The binder covers a stretch of thaumatin-like protein made of β-strands and the loops beside them. Part of this surface is charged, part is largely nonpolar, and the loops offer prolines to pack against and amide groups for hydrogen bonding. Every structure and binding outcome described here comes from computation rather than measurement.

Target sequence: MALIKSLSMFSLVLALSFTFTFTHAARFDITNRCSYPVWPASLPSGGGRQLNSGETWSLDVAPGTVNARIWGRTNCNFDGSGRGHCGTGDCGGALQCQLSGAPPTTLAEFSLNQPNNLDFYDISVIDGFNIPMGFSATSNGCPSLRCPADKCPDAYLFPADNTKTKSCPSGTNYSIVFCP

Starting binder, a helical miniprotein of 71 residues: ELLEEFEGMDEKERRRFFRMLYNMARILEEQGGEVPKPLLTPEEERDAMENFDREAMRRLVRAYDAVAAAQ

Predicted structure:
């Protein structure tokens, strides 16, 4: 009786422990190392804000997020209602982006918690290059991506540039750096 | 679901979404995981990637959506 009861409790604890380990959001730390202000934007969630030289903006991205991107906007001016314009990457004149930015835009692209317990990420300059970018996972062994100039080898340069997407086991956090 | 999102996108967003799904599927296949298997010849693949054949894109989206829903 006691032995059977103990084994049941052990099995239940293990099962519950495993069910809680796969629902964690990924933290994205976005750092501006440029000498000029950047207005990062994030889709499908996060919106956008001003990020002055040396500042970091931390976002939690929901598990299972697909078709996401983060980019930087330059030479922006916004009024108190969050309406205005950016010289590059402008998303319909909104501080809080709800649509993709107008080229040129250096893009960090990613999808989280995909099949086989993988995240996928890349840098793309198919829509042009406006700000140097680094994009890396915090976990060991995942590729770090750098795009310090247009036509950088780590980024997508054209749509069928099929070696540029990288993968990382899900559960990591990420760092995006403007002017790495 | 992924197909519903795909159908609601404009043309540029559909192309970006398809490229992303295509490359995820290819990497999953290379790693021996459970993967969607698009039934595209090399020429059909080029047509989807370069000429944006929407039905070829839709086929891949459906396959990926089914695999993702099973996770």

The target's charged patch includes Arg69, Glu109 and Asp127, and its nonpolar patch includes Phe120 and Pro115. One target loop presents Gln114, Pro115 and Asn116, while another presents Tyr156, Pro159, Ala160 and Asn162. The binder lays its second helix across this surface, with further contacts from its third and fourth helices and its C-terminus. Each mutant carries one substitution in the running best and is compared with that design.

## Arg19Trp

Replacing Arg19, in the binder's second helix, with tryptophan makes predicted affinity fall sharply. The arginine forms a salt bridge with target Glu109 and lies against Ile126, Tyr156 and Pro159. Tryptophan keeps only Pro159 among these partners and adds Ala160. Its large, rigid ring probably fits poorly where a flexible chain lay, and the starting design remains the running best.

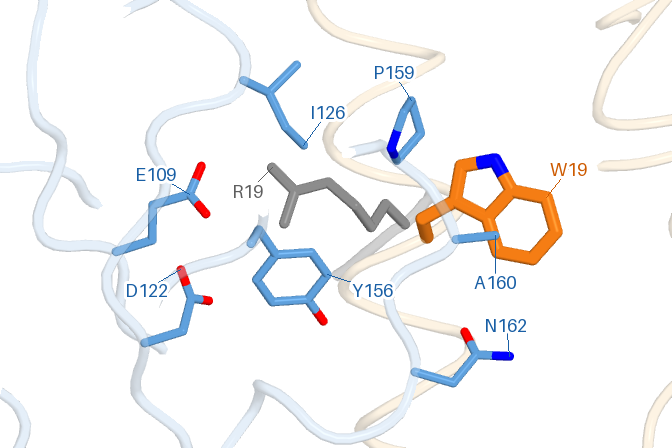
Arg19Trp, with the old side chain in gray, the new one in orange and target residues, including Glu109, Tyr156 and Pro159, in blue. In every panel, a dashed line is a polar contact in that particular model; the discussion ignores those that don't recur across predictions.

## Arg19Leu

With leucine at the same position, predicted affinity is essentially unchanged. Leucine also gives up the target's Glu109, Ile126 and Tyr156, touching only Pro159. The salt bridge therefore appears dispensable, which suggests that tryptophan's penalty comes from its size or shape. Arg19 is retained.

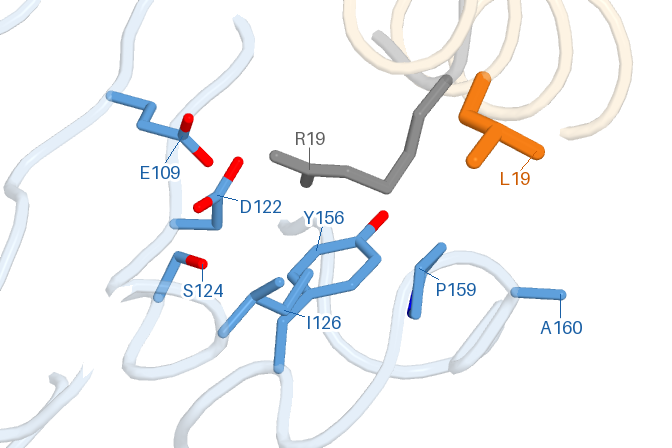
Arg19Leu among target residues including Glu109, Ile126, Tyr156 and Pro159.

## Gly33Val

Valine in place of Gly33, in the loop after the binder's second helix, raises predicted affinity. Glycine, which has no side chain, only grazes target Asn116, whereas valine rests against it. The binder's Gln71 also gains a hydrogen bond to the Asn116 backbone. A small branched group plausibly fills empty space at this edge of the interface. This mutant becomes the running best.

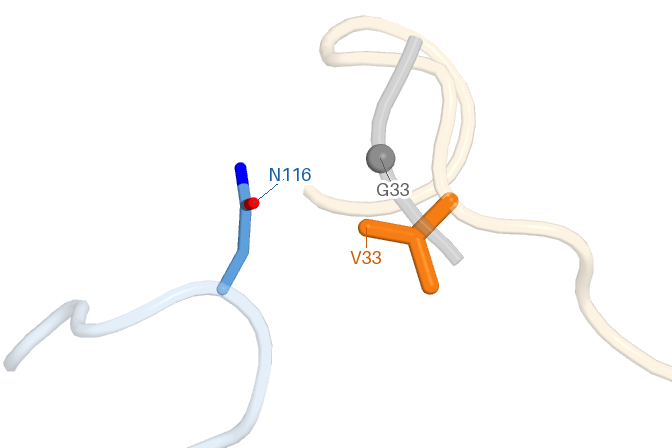
Gly33Val beside target Asn116.

## Val67Ala

When Val67 in the binder's fourth helix becomes alanine, predicted affinity falls. Valine sits against the ring of target Pro115, but alanine makes no lasting contact with the target. Its lone methyl group is probably too short to cover this nonpolar surface, and valine stays.

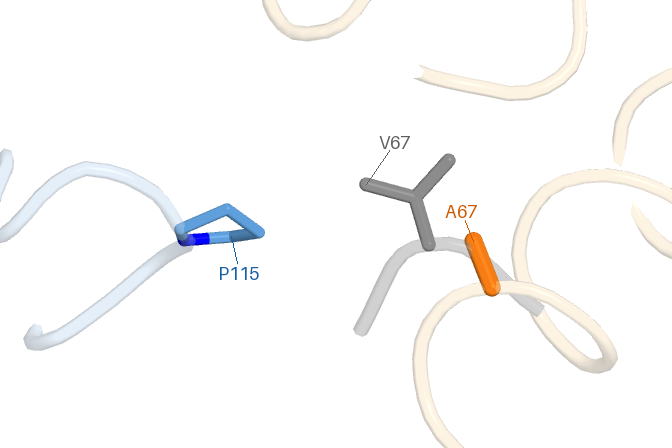
Val67Ala beside target Pro115.

## Tyr64Thr

Changing Tyr64, also in the fourth helix, to threonine brings a large fall in predicted affinity. The tyrosine hydrogen-bonds to target Gln114, while the much shorter threonine finds no consistent partner. Binder Met24 also loses its contact with target Ser111, and binder Gln71 its bond to the Asn116 backbone. These wider losses suggest that tyrosine helps seat the surrounding interface, and it is kept.

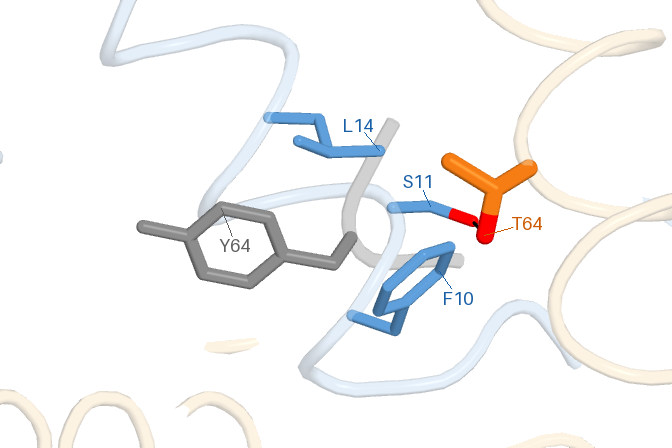
Tyr64Thr, with the old binder superimposed on the new pose and target Phe10, Ser11 and Leu14 drawn.

## Arg19Phe

Phenylalanine at binder position 19 lowers predicted affinity. Like tryptophan, it touches target Pro159 and Ala160 and loses Glu109, Ile126 and Tyr156. Binder Met49 loses its own contact with Ala160 as well. Since leucine forgoes the salt bridge without penalty, aromatic bulk is the likelier cause, with the larger ring costing more. The substitution is set aside.

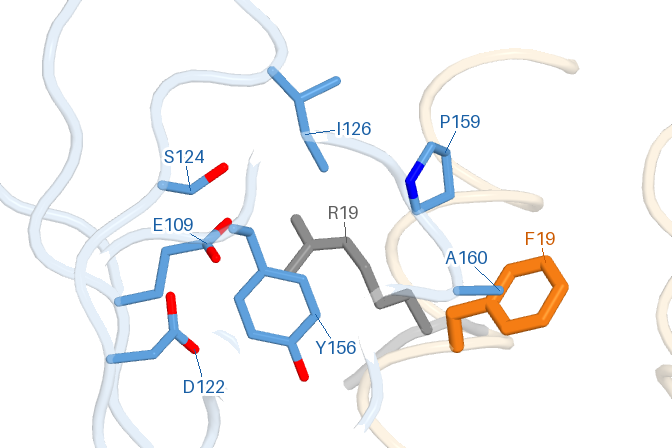
Arg19Phe among target residues including Glu109, Tyr156, Pro159 and Ala160.

## Ile27Trp

Substituting tryptophan for Ile27 in the binder's second helix causes predicted affinity to fall. Isoleucine lies on the target's strands at Phe120 and Thr165. Tryptophan keeps Phe120 but trades Thr165 for Ser167, and contacts shift along the helix at binder Lys12, Met20 and Tyr22. The larger side chain may disturb how the helix rests on the strands. Ile27 remains.

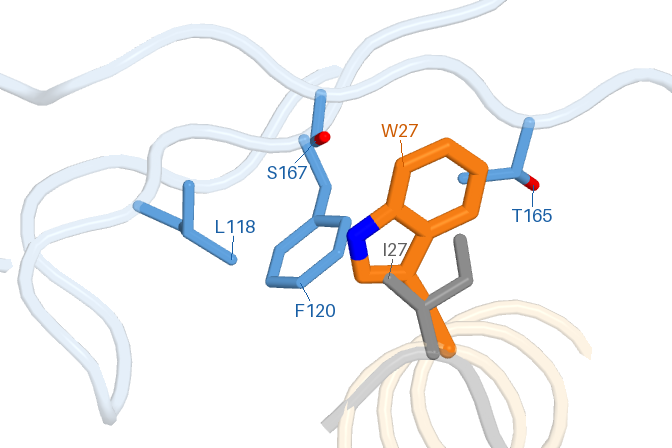
Ile27Trp with target Leu118, Phe120, Thr165 and Ser167.

## Tyr64Arg

With arginine replacing the binder's Tyr64, predicted affinity falls steeply. Arginine still hydrogen-bonds to target Gln114 and also lies against Pro115, so reaching this loop is evidently not enough. Binder Met24 loses target Ser111, as it does in the threonine mutant, and binder Leu28 loses Phe120. Both results at position 64 point to a role for the aromatic ring in organizing nearby packing. Tyrosine is again retained.

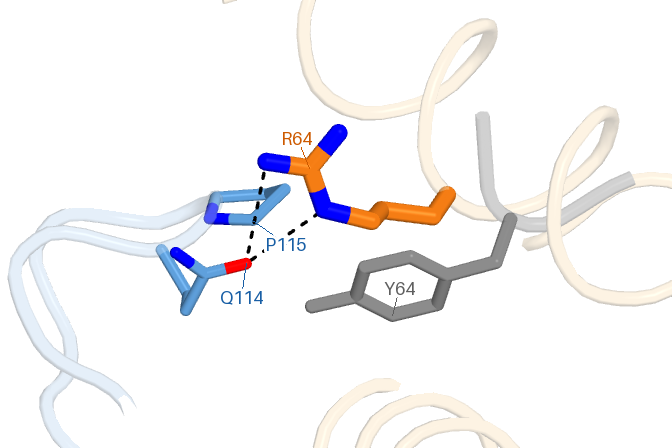
Tyr64Arg beside target Gln114 and Pro115.

## Met49Arg

Exchanging Met49 in the binder's third helix for arginine leaves predicted affinity about where it was. Either side chain rests on target Ala160. The hydrocarbon portion of arginine can presumably stand in for methionine, while its charge finds no partner on the target. The running best keeps methionine.

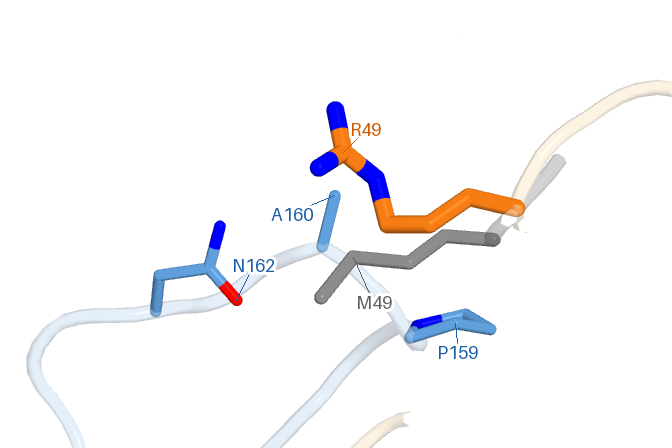
Met49Arg with target Pro159, Ala160 and Asn162.

## Glu13Tyr

Tyrosine in place of Glu13, early in the binder's second helix, lowers predicted affinity. Glutamate forms a salt bridge with target Arg69 and a hydrogen bond with Ser100, whereas tyrosine merely leans on Ser100. A neutral ring seems a poor exchange for a carboxylate beside the positively charged arginine, and Glu13 stays.

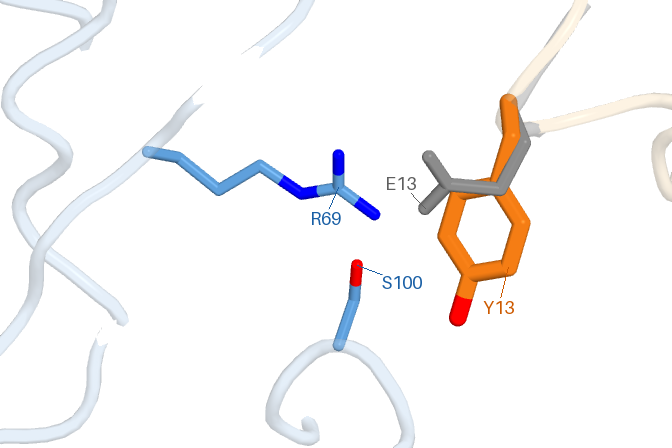
Glu13Tyr beside target Arg69 and Ser100.

## Leu28Val

When Leu28 in the binder's second helix is shortened to valine, predicted affinity holds steady. Both residues touch target Pro115 and Phe120, so the smaller aliphatic group apparently covers this nonpolar patch adequately. New contacts elsewhere, including a hydrogen bond from binder Gln31 to target Asn116, bring no clear net benefit. Leucine is kept.

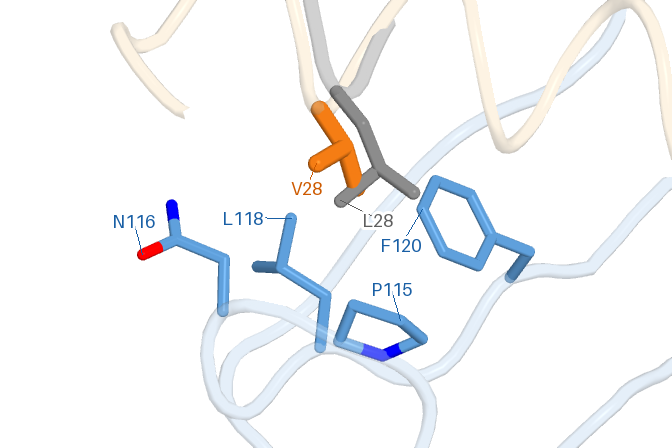
Leu28Val with target Pro115, Asn116, Leu118 and Phe120.

## Gln71Ser

Serine in place of the binder's C-terminal Gln71 makes little difference to predicted affinity. It preserves the contact with target Pro115 but loses the hydrogen bond to the Asn116 backbone. That bond may be worth little at a chain end, where motion and competition from water tend to be high. Gln71 is retained.

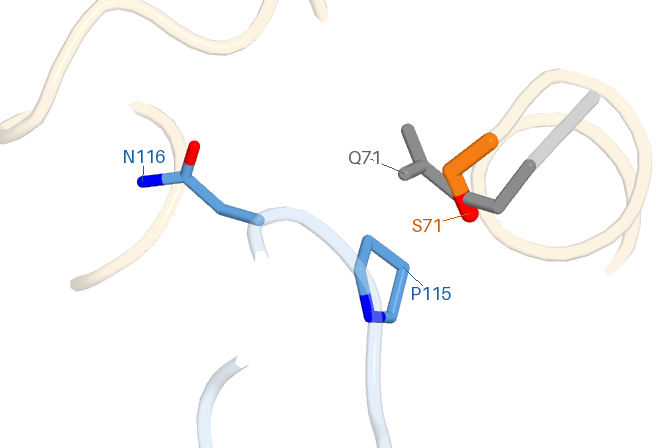
Gln71Ser beside target Pro115 and Asn116.

## Arg26Gln

Changing Arg26 in the binder's second helix to glutamine leaves predicted affinity roughly level. Arginine donates a hydrogen bond to the backbone of target Asn162, while the shorter glutamine has no persistent target contact. The bond thus appears to contribute little, perhaps because water can satisfy the same groups. The substitution is not carried forward.

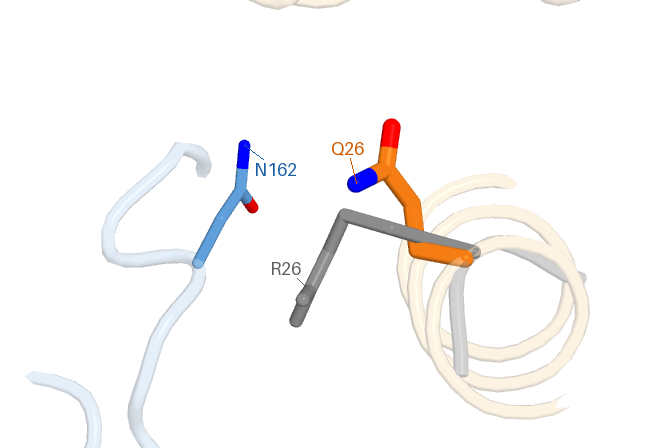
Arg26Gln near target Asn162.

## Asn23Tyr

With tyrosine replacing Asn23, midway along the binder's second helix, predicted affinity is much the same. Asparagine hydrogen-bonds to target Tyr156 and Asn162. Tyrosine packs against both and bonds to the Ala160 backbone instead, while binder Tyr22 and Arg26 lose their hold on Asn162. The gains and losses plausibly cancel, and Asn23 stays.

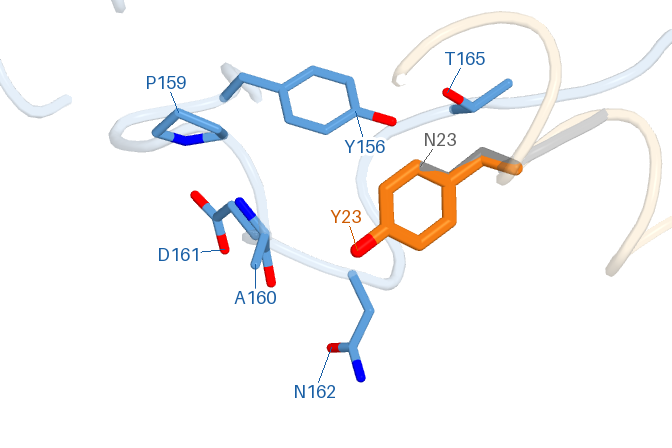
Asn23Tyr among target residues including Tyr156, Ala160 and Asn162.

## Leu60Val

When Leu60 in the binder's fourth helix becomes valine, predicted affinity rises. Neither residue makes a lasting contact with the target, so direct contacts do not explain the result. Elsewhere, binder Met20 gains packing against target Glu109 and Phe110, binder Gln31 bonds to Asn116, and binder Tyr22 leaves Asn162. A small adjustment in how the binder's helices fit together may be responsible. This mutant, which also carries Val33, becomes the running best.

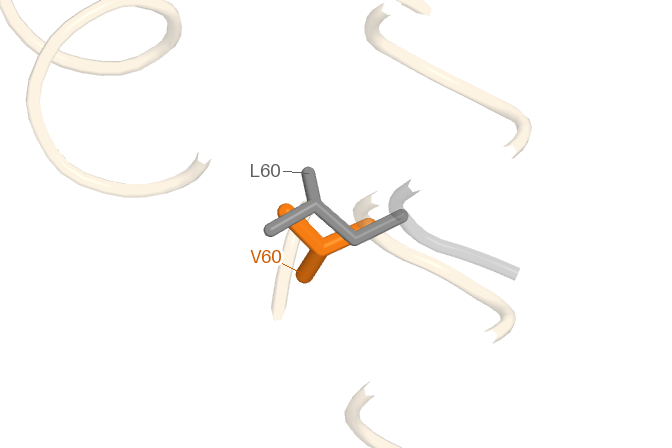
Leu60Val, with no target residue close enough to be drawn.

## Arg26His

Histidine at binder position 26 produces no appreciable change in predicted affinity. Like glutamine, it loses the hydrogen bond to the backbone of target Asn162 and forms no stable contact in its place. The bond between binder Gln31 and target Asn116 also disappears, suggesting that neither interaction is decisive. Arg26 remains.

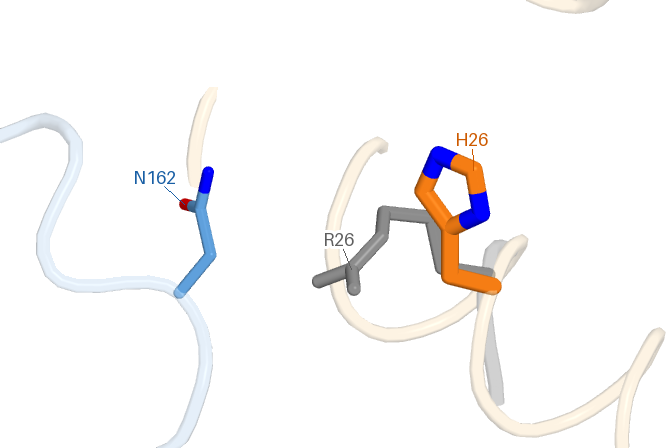
Arg26His near target Asn162.

## Met20Gln

Replacing Met20 in the binder's second helix with glutamine leaves predicted affinity about the same. Methionine lies against target Asn67, Glu109 and Phe110, whereas glutamine only brushes the first two. Binder Gln31 again loses its bond to Asn116. The contacts that accompanied Leu60Val can therefore fade at little cost and are unlikely to explain that gain alone. Methionine is kept.

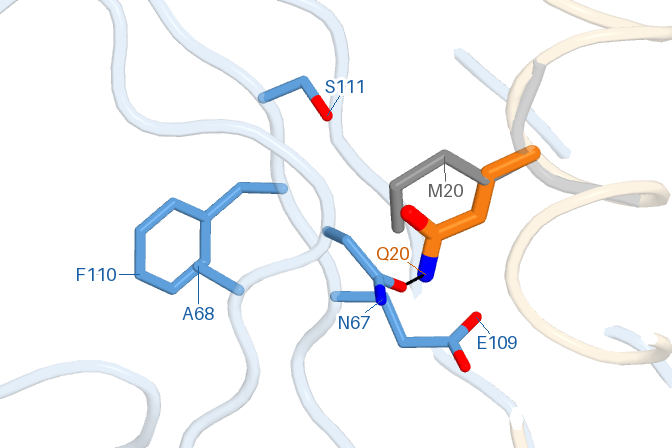
Met20Gln among target residues including Asn67, Glu109 and Phe110.

## Glu45Tyr

Tyrosine in place of Glu45, in the binder's third helix, raises predicted affinity. Glutamate hydrogen-bonds to target Asn162. Tyrosine instead lies against Ala160 and Asn162 and hydrogen-bonds to the backbone of Pro159. A ring tipped with a hydroxyl seems well suited to a loop that offers both nonpolar surface and a backbone carbonyl. The gain comes even though binder Met49 leaves Ala160 and binder Met20 leaves Glu109 and Phe110. The substitution is carried forward.

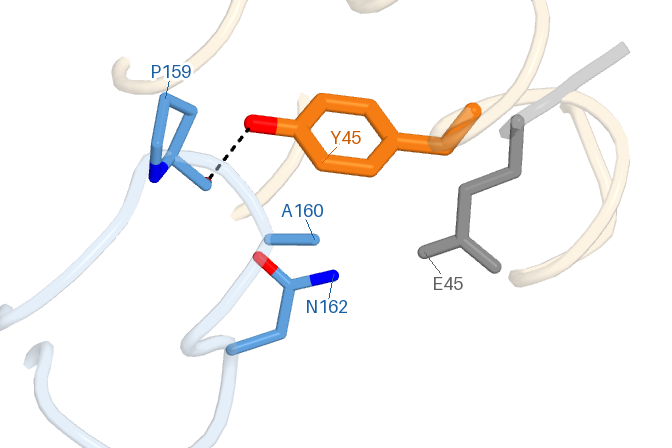
Glu45Tyr with target Pro159, Ala160 and Asn162.

## The resulting design and the target's preferences

The best design overall combines Gly33Val, Leu60Val and Glu45Tyr, and its predicted affinity is far above that of the starting binder. Its interface is modelled with confidence.

Final sequence: ELLEEFEGMDEKERRRFFRMLYNMARILEEQGVEVPKPLLTPEEYRDAMENFDREAMRRVVRAYDAVAAAQ

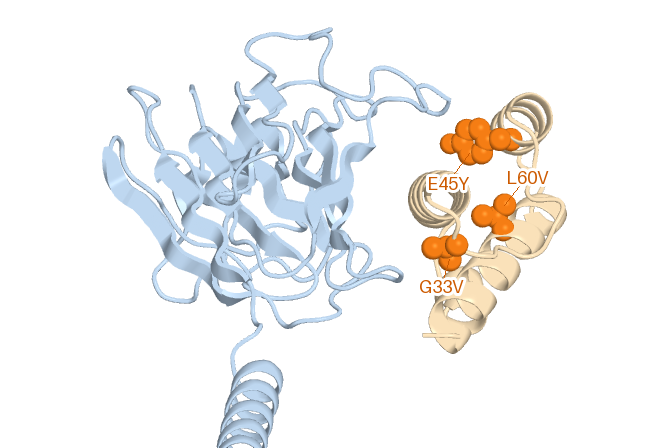
The whole final complex, with the target in pale blue, the binder in pale orange and the side chains that differ from the start as orange spheres.

The predictions favor a binder that fits closely around the target loop from Gln114 to Asn116. This calls for tyrosine at binder position 64, a nonpolar group such as valine at 67 to reach Pro115, and valine rather than glycine at 33 to meet Asn116. Over target Phe120, they favor aliphatic side chains of moderate size, with isoleucine at 27 and either leucine or valine at 28. Glutamate at 13 suits target Arg69 and Ser100, whereas tyrosine at 45 suits the loop from Pro159 to Asn162, so the same exchange of glutamate for tyrosine has opposite predicted effects on different surfaces. Away from the contact surface, valine is preferred to leucine at 60, for reasons that remain uncertain.

Binder positions 20, 23, 26, 49 and 71 tolerate the substitutions tried, and position 19 accepts leucine as readily as arginine, so a modelled hydrogen bond or salt bridge is not always an important one. What the predictions disfavor is aromatic bulk at 19 or 27, tyrosine in place of the carboxylate at 13, a side chain at 67 too short to reach the target, and replacement of Tyr64 with either a small polar residue or a long charged one.